Client: An aspartate projects from a helix on my target, and two tyrosines of my nanobody meet it. The target is a virulence factor domain-containing protein from Pseudomonadota.

Target sequence: MARVQILRWQEIPSMVEARDDSDTKKIQLSDRFQALIDEAAMRRELAGTDAYLEEWNKSPAEEREGSAVDVVKEVAEQIEAQFVEIRDQALK

Starting nanobody: EVQLVESGGGLVQAGGSLRLSCAASGFTVSSYAMYWYRQAPGKQRVVVASIYPFGYPLYSNSVKGRFTISRDNAKNTVYLQMNSLKPEDTAVYYCARRDREGDDYSFHWGQGTQVTVSS

Backbone model:
Amino acid sequence: MARVQILRWQEIPSMVEARDDSDTKKIQLSDRFQALIDEAAMRRELAGTDAYLEEWNKSPAEEREGSAVDVVKEVAEQIEAQFVEIRDQALK
Amino acid sequence: EVQLVESGGGLVQAGGSLRLSCAASGFTVSSYAMYWYRQAPGKQRVVVASIYPFGYPLYSNSVKGRFTISRDNAKNTVYLQMNSLKPEDTAVYYCARRDREGDDYSFHWGQGTQVTVSS
Repeated sequence: MARVQILRWQEIPSMVEARDDSDTKKIQLSDRFQALIDEAAMRRELAGTDAYLEEWNKSPAEEREGSAVDVVKEVAEQIEAQFVEIRDQALK
Repeated sequence: EVQLVESGGGLVQAGGSLRLSCAASGFTVSSYAMYWYRQAPGKQRVVVASIYPFGYPLYSNSVKGRFTISRDNAKNTVYLQMNSLKPEDTAVYYCARRDREGDDYSFHWGQGTQVTVSS
């Protein structure tokens, strides 16, 4: 079993973290997510440094079957596959 | 040691142009999201432009069409070409790199370069 959390800016994911009894593994999502966060922050008028930094958060933890190494990779791939949907919702 | 050194600021009349440079050391600029921020007196720093390892640069609405961010990977340097300058562009301009390590989401900042646009 691994505990999974997503580091995100408001609702937009940035990094996947998974922990099991032995290990903690992290995968930084591709740079297109950073660009999306920046664009959303500019559109939402949260582009000042203090306002921007206050919006970082971690999702509630989820339990998943598998090791931290396998789960972090699977979740990151799932999120990457959803990029267009995530972008369309974030920029509407 | 990550270092960012801005240069190219100065006094310019409205309608004029300046090019800012950000010389980076301790990392490769083409591998990171790089930013120009500015801070007007009494205000917080706000993003002006950003450039990424791939994809298109982004601009705040206040500078879109007037400013261009670019980089020269051979010189490890990021630029901000500022055209059609207005008095409201007066600020200290900072080059920044976003840190992505661990849970601490922060920036490396340069020392800044003053841009003053007179009317």

Consultant: That is target Asp38, hydrogen-bonded to binder Tyr35 and Tyr52, numbering each chain sequentially rather than by an antibody scheme. The structures are computed, and every binding verdict is a prediction drawn from a modelled interface, not a measurement.

Client: With the start as the working design, what do L58F and D103F together do to affinity?

Consultant: They lower predicted affinity sharply. Binder Leu58 in CDR2 lies against target Ala35, Asp38, Glu39 and Met42, while Asp103 in CDR3 forms salt bridges with target Lys26 and Lys58. The candidate has no reliable binding pose, so I cannot blame either substitution alone.

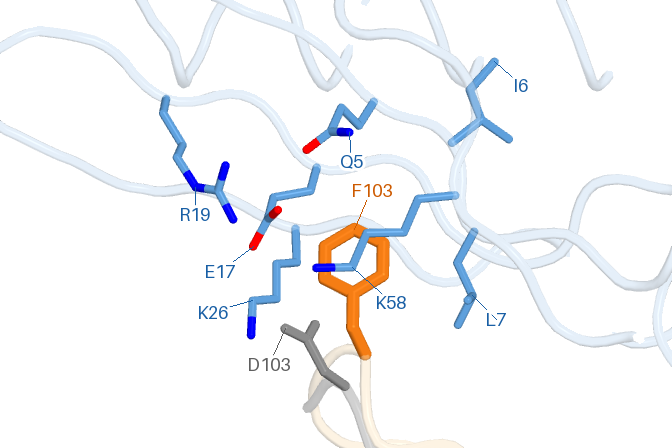
D103F near target Leu7, Glu17, Lys26 and Lys58, with the old side chain gray, the new orange and target residues blue. In every panel, a dashed line is a polar contact in that particular model; the discussion ignores those that don't recur across predictions.

Client: Should I consider R100I a downgrade?

Consultant: No, a predicted upgrade, and it enters the working design. Arg100 in CDR3 forms a salt bridge with target Asp31, whereas isoleucine only grazes target Ser14 and Gln28. Binder Val47 also loses its packing against target Ala47, so the contacts do not explain the gain.

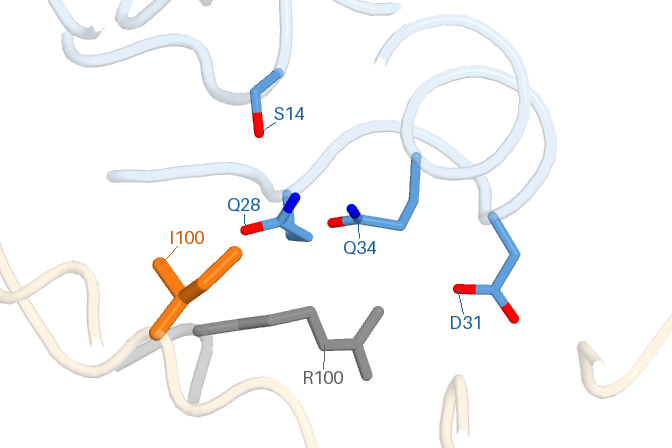
R100I beside target Ser14, Gln28, Asp31 and Gln34.

Client: Would the nanobody bind better or worse after F54D?

Consultant: Worse, according to the prediction. Phe54 in CDR2 rests on target Asp31 and Arg32, and aspartate keeps no stable contact. Either the missing ring or a negative charge near target Asp31 could be responsible.

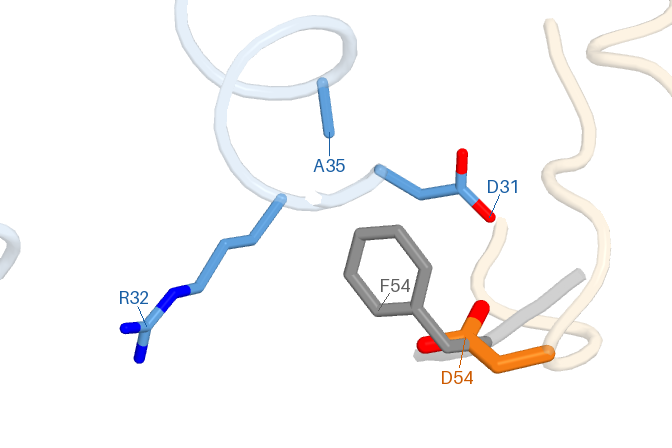
F54D beside target Asp31, Arg32 and Ala35.

Client: So if I introduce Y52R, does binding go down?

Consultant: Yes, predicted binding drops steeply. The binder's Tyr52, in CDR2, lays its ring against target Gln34 and Ala35 and hydrogen-bonds to Asp38. Arginine might seem a natural partner for that acid, but no convincing complex emerges, suggesting that charge cannot replace the fit of the ring and hydroxyl.

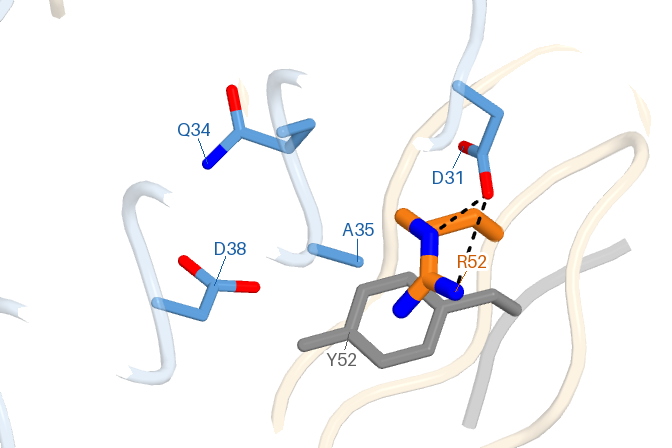
Y52R near target Gln34, Ala35 and Asp38.

Client: Does a candidate with S50V and Y59D retain less affinity than the working design?

Consultant: Yes, it is predicted to retain far less. In CDR2, Ser50 only brushes target Asp38 and Met42, and Tyr59 brushes that same methionine. The candidate's placement becomes uncertain, which such light contacts do not explain.

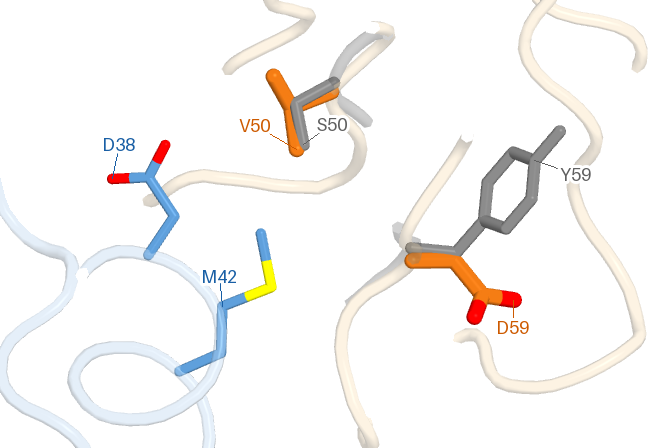
S50V and Y59D with target Asp38 and Met42.

Client: What does Y105L do to affinity?

Consultant: It lowers the computed affinity. Tyr105 in CDR3 sits against target Leu7 and Trp56. Leucine keeps the tryptophan but trades Leu7 for the target's Tyr52 and Leu53. Reaching additional hydrophobic neighbors does not necessarily mean a better fit.

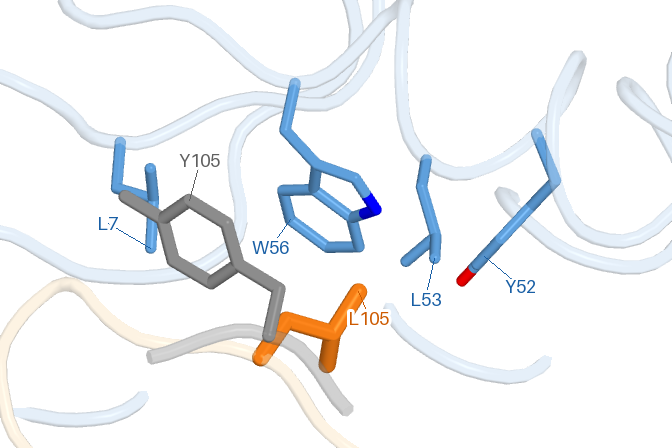
Y105L among target Leu7, Tyr52, Leu53 and Trp56.

Client: Is P53Y with L58R a step down from the working design?

Consultant: Yes, a large predicted downgrade. Pro53 in CDR2 touches target Asp31, and Leu58 covers the helix from target Ala35 to Met42. No dependable pose remains. Losing proline's rigidity or leucine's nonpolar fit could each matter, but this pair does not separate them.

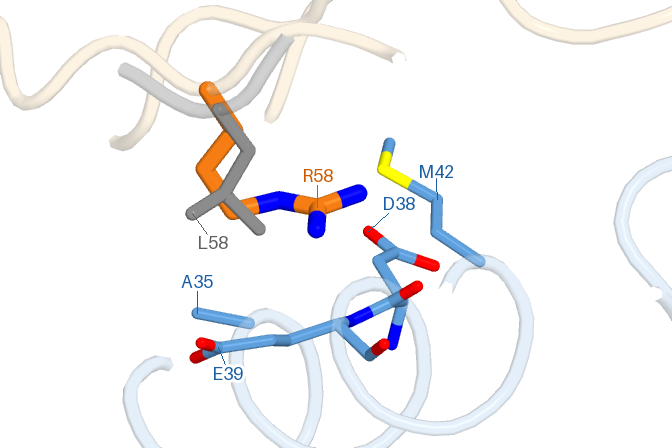
L58R laid onto the earlier design's pose, near target Ala35, Asp38, Glu39 and Met42.

Client: Would binding be better or worse after Y105P?

Consultant: Neither, it is expected to be similar, so tyrosine stays. Proline preserves the contacts with target Leu7 and Trp56, which suggests that an aromatic ring is dispensable here. Elsewhere, binder Asp103 gains packing against target Lys58, while binder Phe54 loses it against target Asp31.

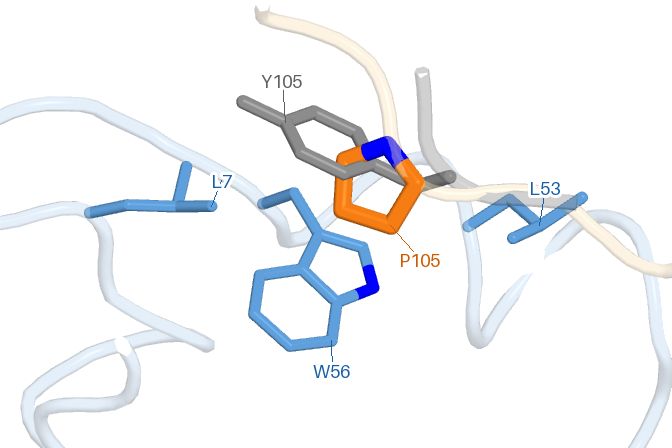
Y105P beside target Leu7, Leu53 and Trp56.

Client: If I introduce Y35G and S50I, does binding go down?

Consultant: Yes, modelled binding falls a long way. Tyr35 in CDR1 hydrogen-bonds to target Gln34 and Asp38, and glycine offers no lasting contact. Binder Ile50 does press against Asp38, but CDR3 contacts shift too, with Phe107 leaving target Tyr52. The lost hydrogen bonds are a plausible cause, though they are not isolated.

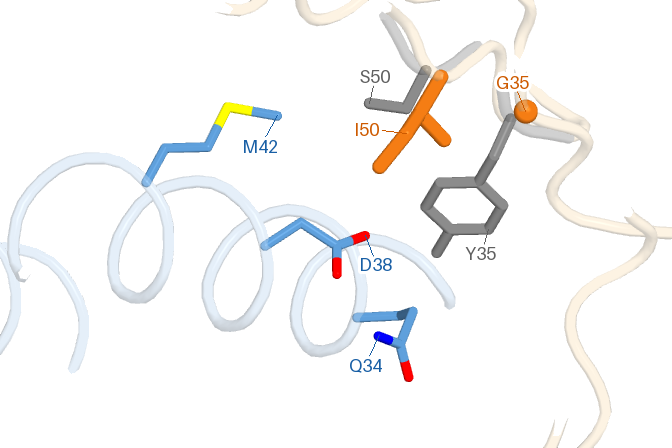
Y35G and S50I with target Gln34, Asp38 and Met42.

Client: Does the D103Q candidate retain less affinity?

Consultant: Yes, less is predicted. Glutamine still lies against target Lys58, but being neutral, it cannot keep the aspartate's salt bridge, which may account for the decline. Binder Arg45, in the framework, also loses a backbone hydrogen bond to target Thr49.

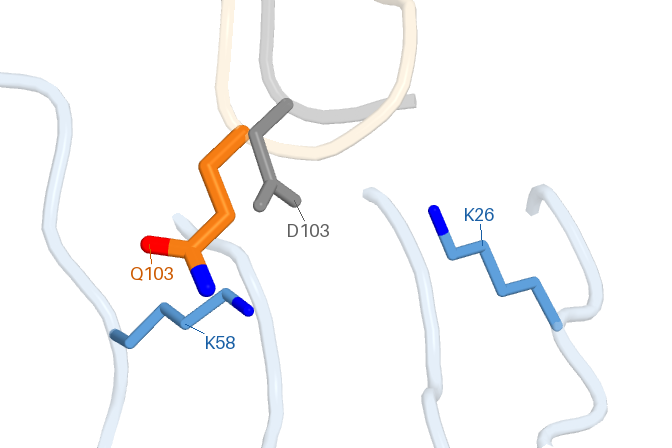
D103Q near target Lys26 and Lys58.

Client: What does L58V do to affinity?

Consultant: It greatly lowers predicted affinity. Valine keeps target Glu39 and Met42 but no longer reaches Ala35 or Asp38, and renewed packing between binder Val47 and target Ala47 does not compensate. Both side chains are nonpolar, so leucine's extra reach appears to be what matters.

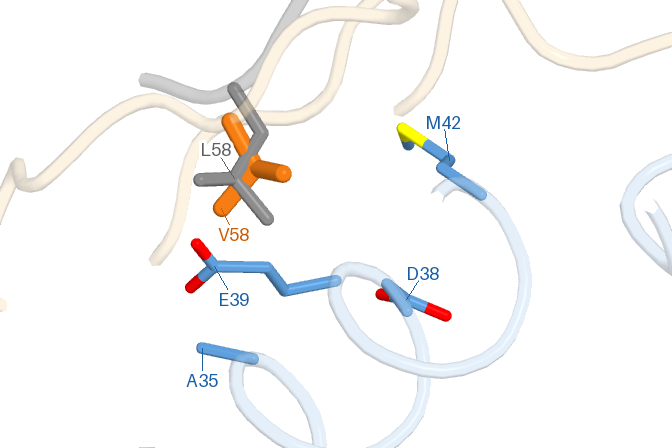
L58V against target Ala35, Asp38, Glu39 and Met42.

Client: Should F54N count as a downgrade?

Consultant: No, the prediction is essentially a lateral move, and phenylalanine stays. Asparagine gives up the contacts with target Asp31 and Arg32, just as aspartate does. Since the neutral residue is tolerated, the earlier F54D penalty may owe more to charge than to lost packing.

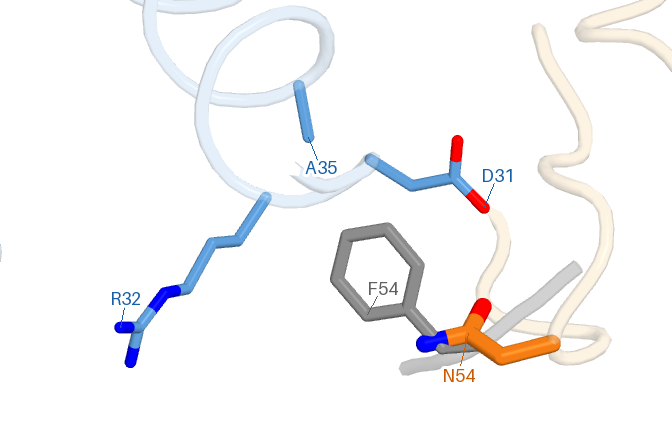
F54N beside target Asp31, Arg32 and Ala35.

Client: Would the nanobody bind better or worse after Y105V?

Consultant: Better, by the prediction, so it joins R100I in the working design. Valine touches only target Trp56, but binder Ile100 now reaches target Leu7, binder Asp103 settles against target Lys58, and framework Trp109 meets target Thr49. With leucine worse and proline neutral, a short, beta-branched side chain may be what lets the neighbors close in.

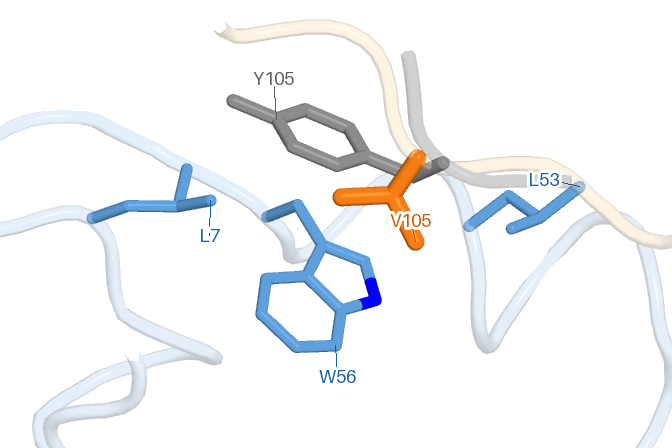
Y105V beside target Leu7, Leu53 and Trp56.

Client: If I introduce R98N and D103W, does binding go down?

Consultant: No, predicted binding goes up, and both substitutions carry forward. In CDR3, Asn98 keeps arginine's hydrogen bond to target Gln34 but loses its packing against Gln34 and Trp56.

Binder Trp103 gives up the salt bridge to target Lys58, removes a negative charge near target Glu17, and spreads across target Gln5, Ile6, Leu7, Met15, Glu17 and Lys58. A broad ring plausibly suits this strand surface, although the credit belongs to the pair.

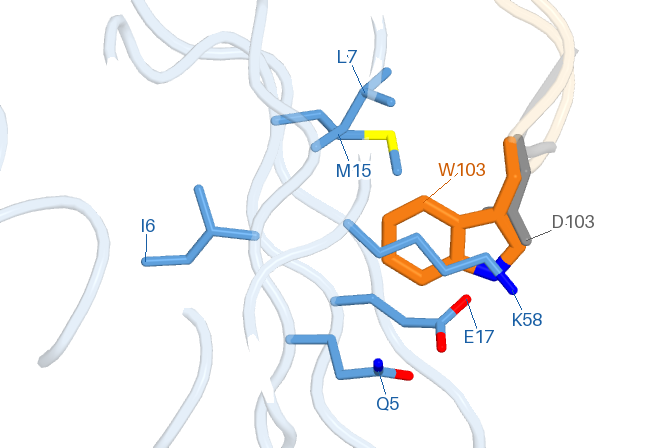
D103W with target Gln5, Ile6, Leu7, Met15, Glu17 and Lys58.

Client: Does a candidate with Y59I and N98D retain less affinity?

Consultant: Yes, much less in the model. Binder Ile59 skims target Met42 much as tyrosine does, while Asp98 loses the hydrogen bond to target Gln34. Binder Phe107 also slips off target Thr49. Adding an acid near an acidic helix may be costly, but either substitution could contribute.

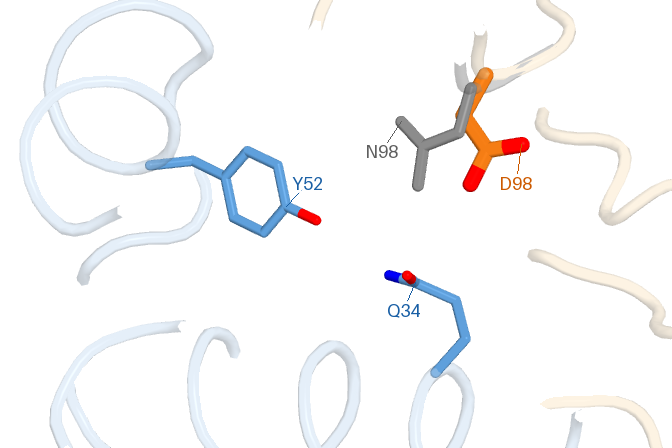
N98D near target Gln34 and Tyr52.

Client: What do Y52V and F107W do to affinity?

Consultant: They cut predicted affinity severely. Valine has no hydroxyl to replace binder Tyr52's bond to target Asp38. Tryptophan adds bulk where Phe107, in CDR3, fits against target Thr49, Tyr52 and Leu53. Without a trustworthy pose, both remain suspects.

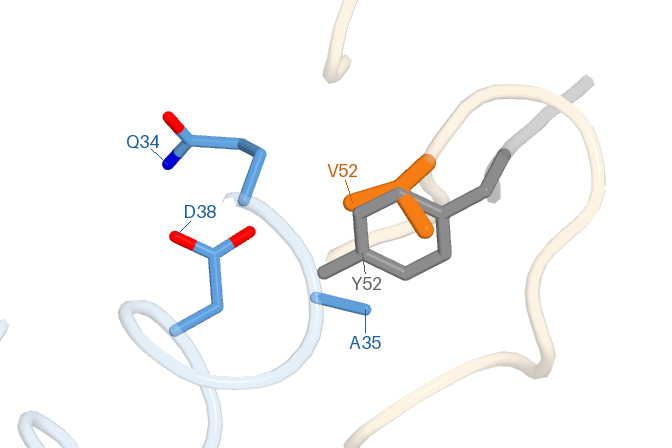
Y52V near target Gln34, Ala35 and Asp38.

Client: Should I regard A33Q with F107E as a downgrade?

Consultant: Yes, a major one is predicted. Ala33 in CDR1 hardly reaches target Gln34, and glutamine needs more room. Glutamate puts a charge where binder Phe107 meets a largely nonpolar patch. Either could disrupt the fit, but the candidate's position is too uncertain to tell.

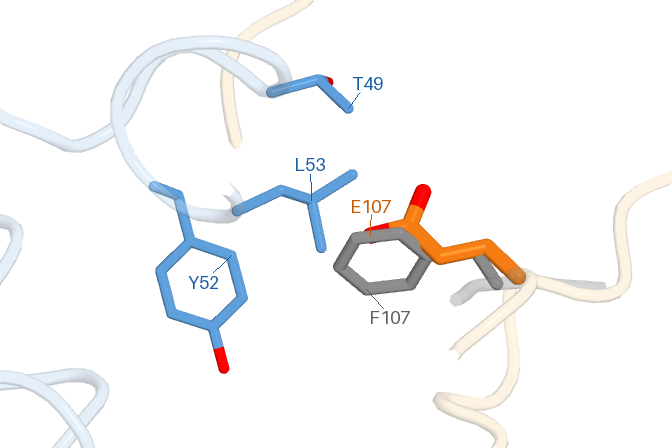
F107E laid onto the earlier design's pose, near target Thr49, Tyr52 and Leu53.

Client: Would binding be better or worse after I100V and F107L?

Consultant: Far worse, the model suggests. Binder Ile100 lightly contacts target Leu7, Ser14, Gln28, Gln34 and Trp56, while valine grazes only Gln28. Binder Leu107 loses phenylalanine's hold on target Thr49, Tyr52 and Leu53. Both substitutions stay hydrophobic, so size and shape are the likelier problem.

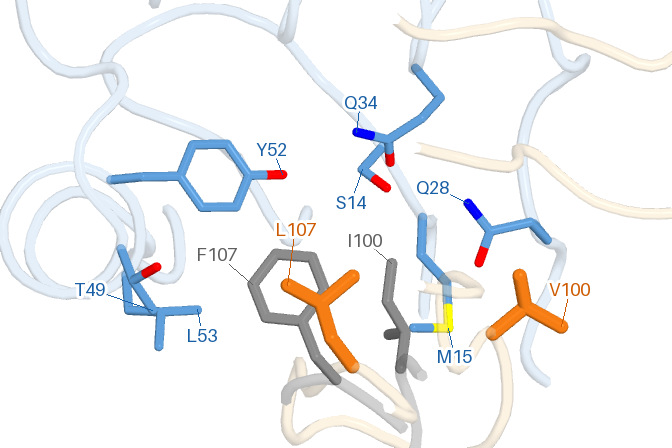
I100V and F107L with target Ser14, Gln28, Gln34, Thr49, Tyr52 and Leu53.

Client: If I introduce F54D and N98L, does binding go down?

Consultant: No, it is predicted to rise, and the working design takes both. Binder Leu98 replaces a hydrogen bond to target Gln34 with packing. Binder Asp54 trades phenylalanine's contacts with target Asp31 and Ala35 for a backbone hydrogen bond to Asp31, despite their like charges. Binder Tyr56 now meets target Ala35 and Val105 meets target Leu7, though Val46 and Phe107 lose target Gly48 and Thr49, respectively.

Because F54D alone is unfavorable in an earlier background, leucine may drive the gain, but no candidate isolates it.

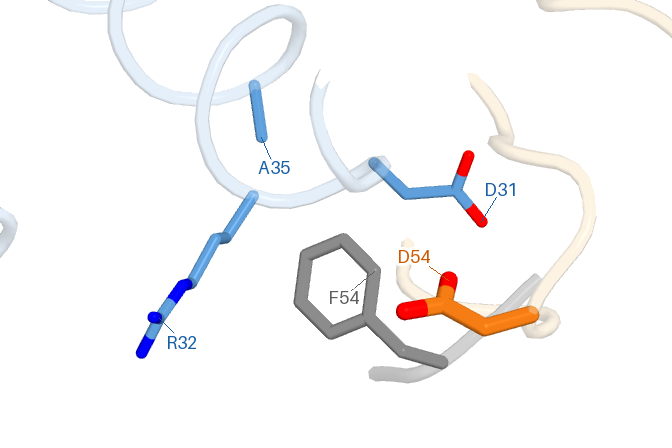
F54D near target Asp31, Arg32 and Ala35.

Client: Which design comes out best overall?

Consultant: That last candidate, which differs from the start by F54D, R98L, R100I, D103W and Y105V. Its interface is confidently modelled, and its predicted binding is far better than the start's.

Final sequence: EVQLVESGGGLVQAGGSLRLSCAASGFTVSSYAMYWYRQAPGKQRVVVASIYPDGYPLYSNSVKGRFTISRDNAKNTVYLQMNSLKPEDTAVYYCARLDIEGWDVSFHWGQGTQVTVSS

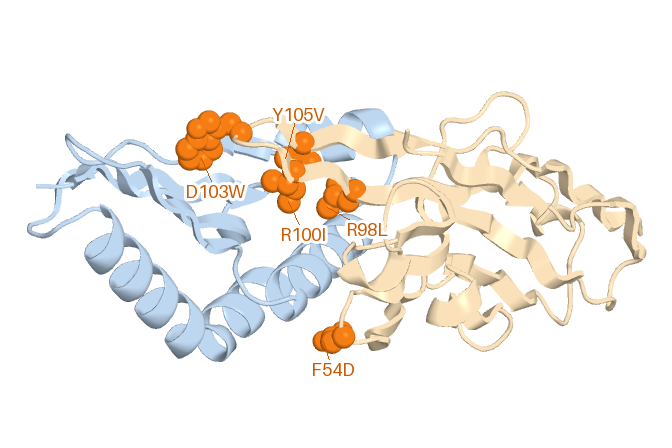
The whole final complex, with the target pale blue, the binder pale orange and side chains that differ from the start as orange spheres.

Client: So what does this target want from a binder?

Consultant: Along the target helix bearing Asp38, the predictions favor binder tyrosines at 35 and 52 for hydrogen bonding, and leucine at 58 for its nonpolar reach. Framework Arg45 and Val47 add backbone hydrogen bonds to target Thr49 and Ala47.

In CDR3 they favor hydrophobic side chains of particular shapes: isoleucine at 100 and compact valine at 105 beside target Trp56, leucine at 98 against target Gln34, a broad tryptophan at 103 across the strands, and phenylalanine at 107 against target Tyr52 and Leu53. The preferences at 35, 98 and 107, and for tryptophan at 103, rest on paired substitutions and are less certain. Position 54 can do without its ring, though aspartate there appears in an improved design only alongside Leu98.

The predictions disfavor arginine at binder position 52, valine at 58, glutamine at 103 and leucine at 105, along with every pair that replaces Tyr35, Tyr52, Leu58 or Phe107. They give no support to adding positive charge merely because the target helix is acidic, and instead favor side chains that fit its surface while preserving the hydrogen bonds to Asp38.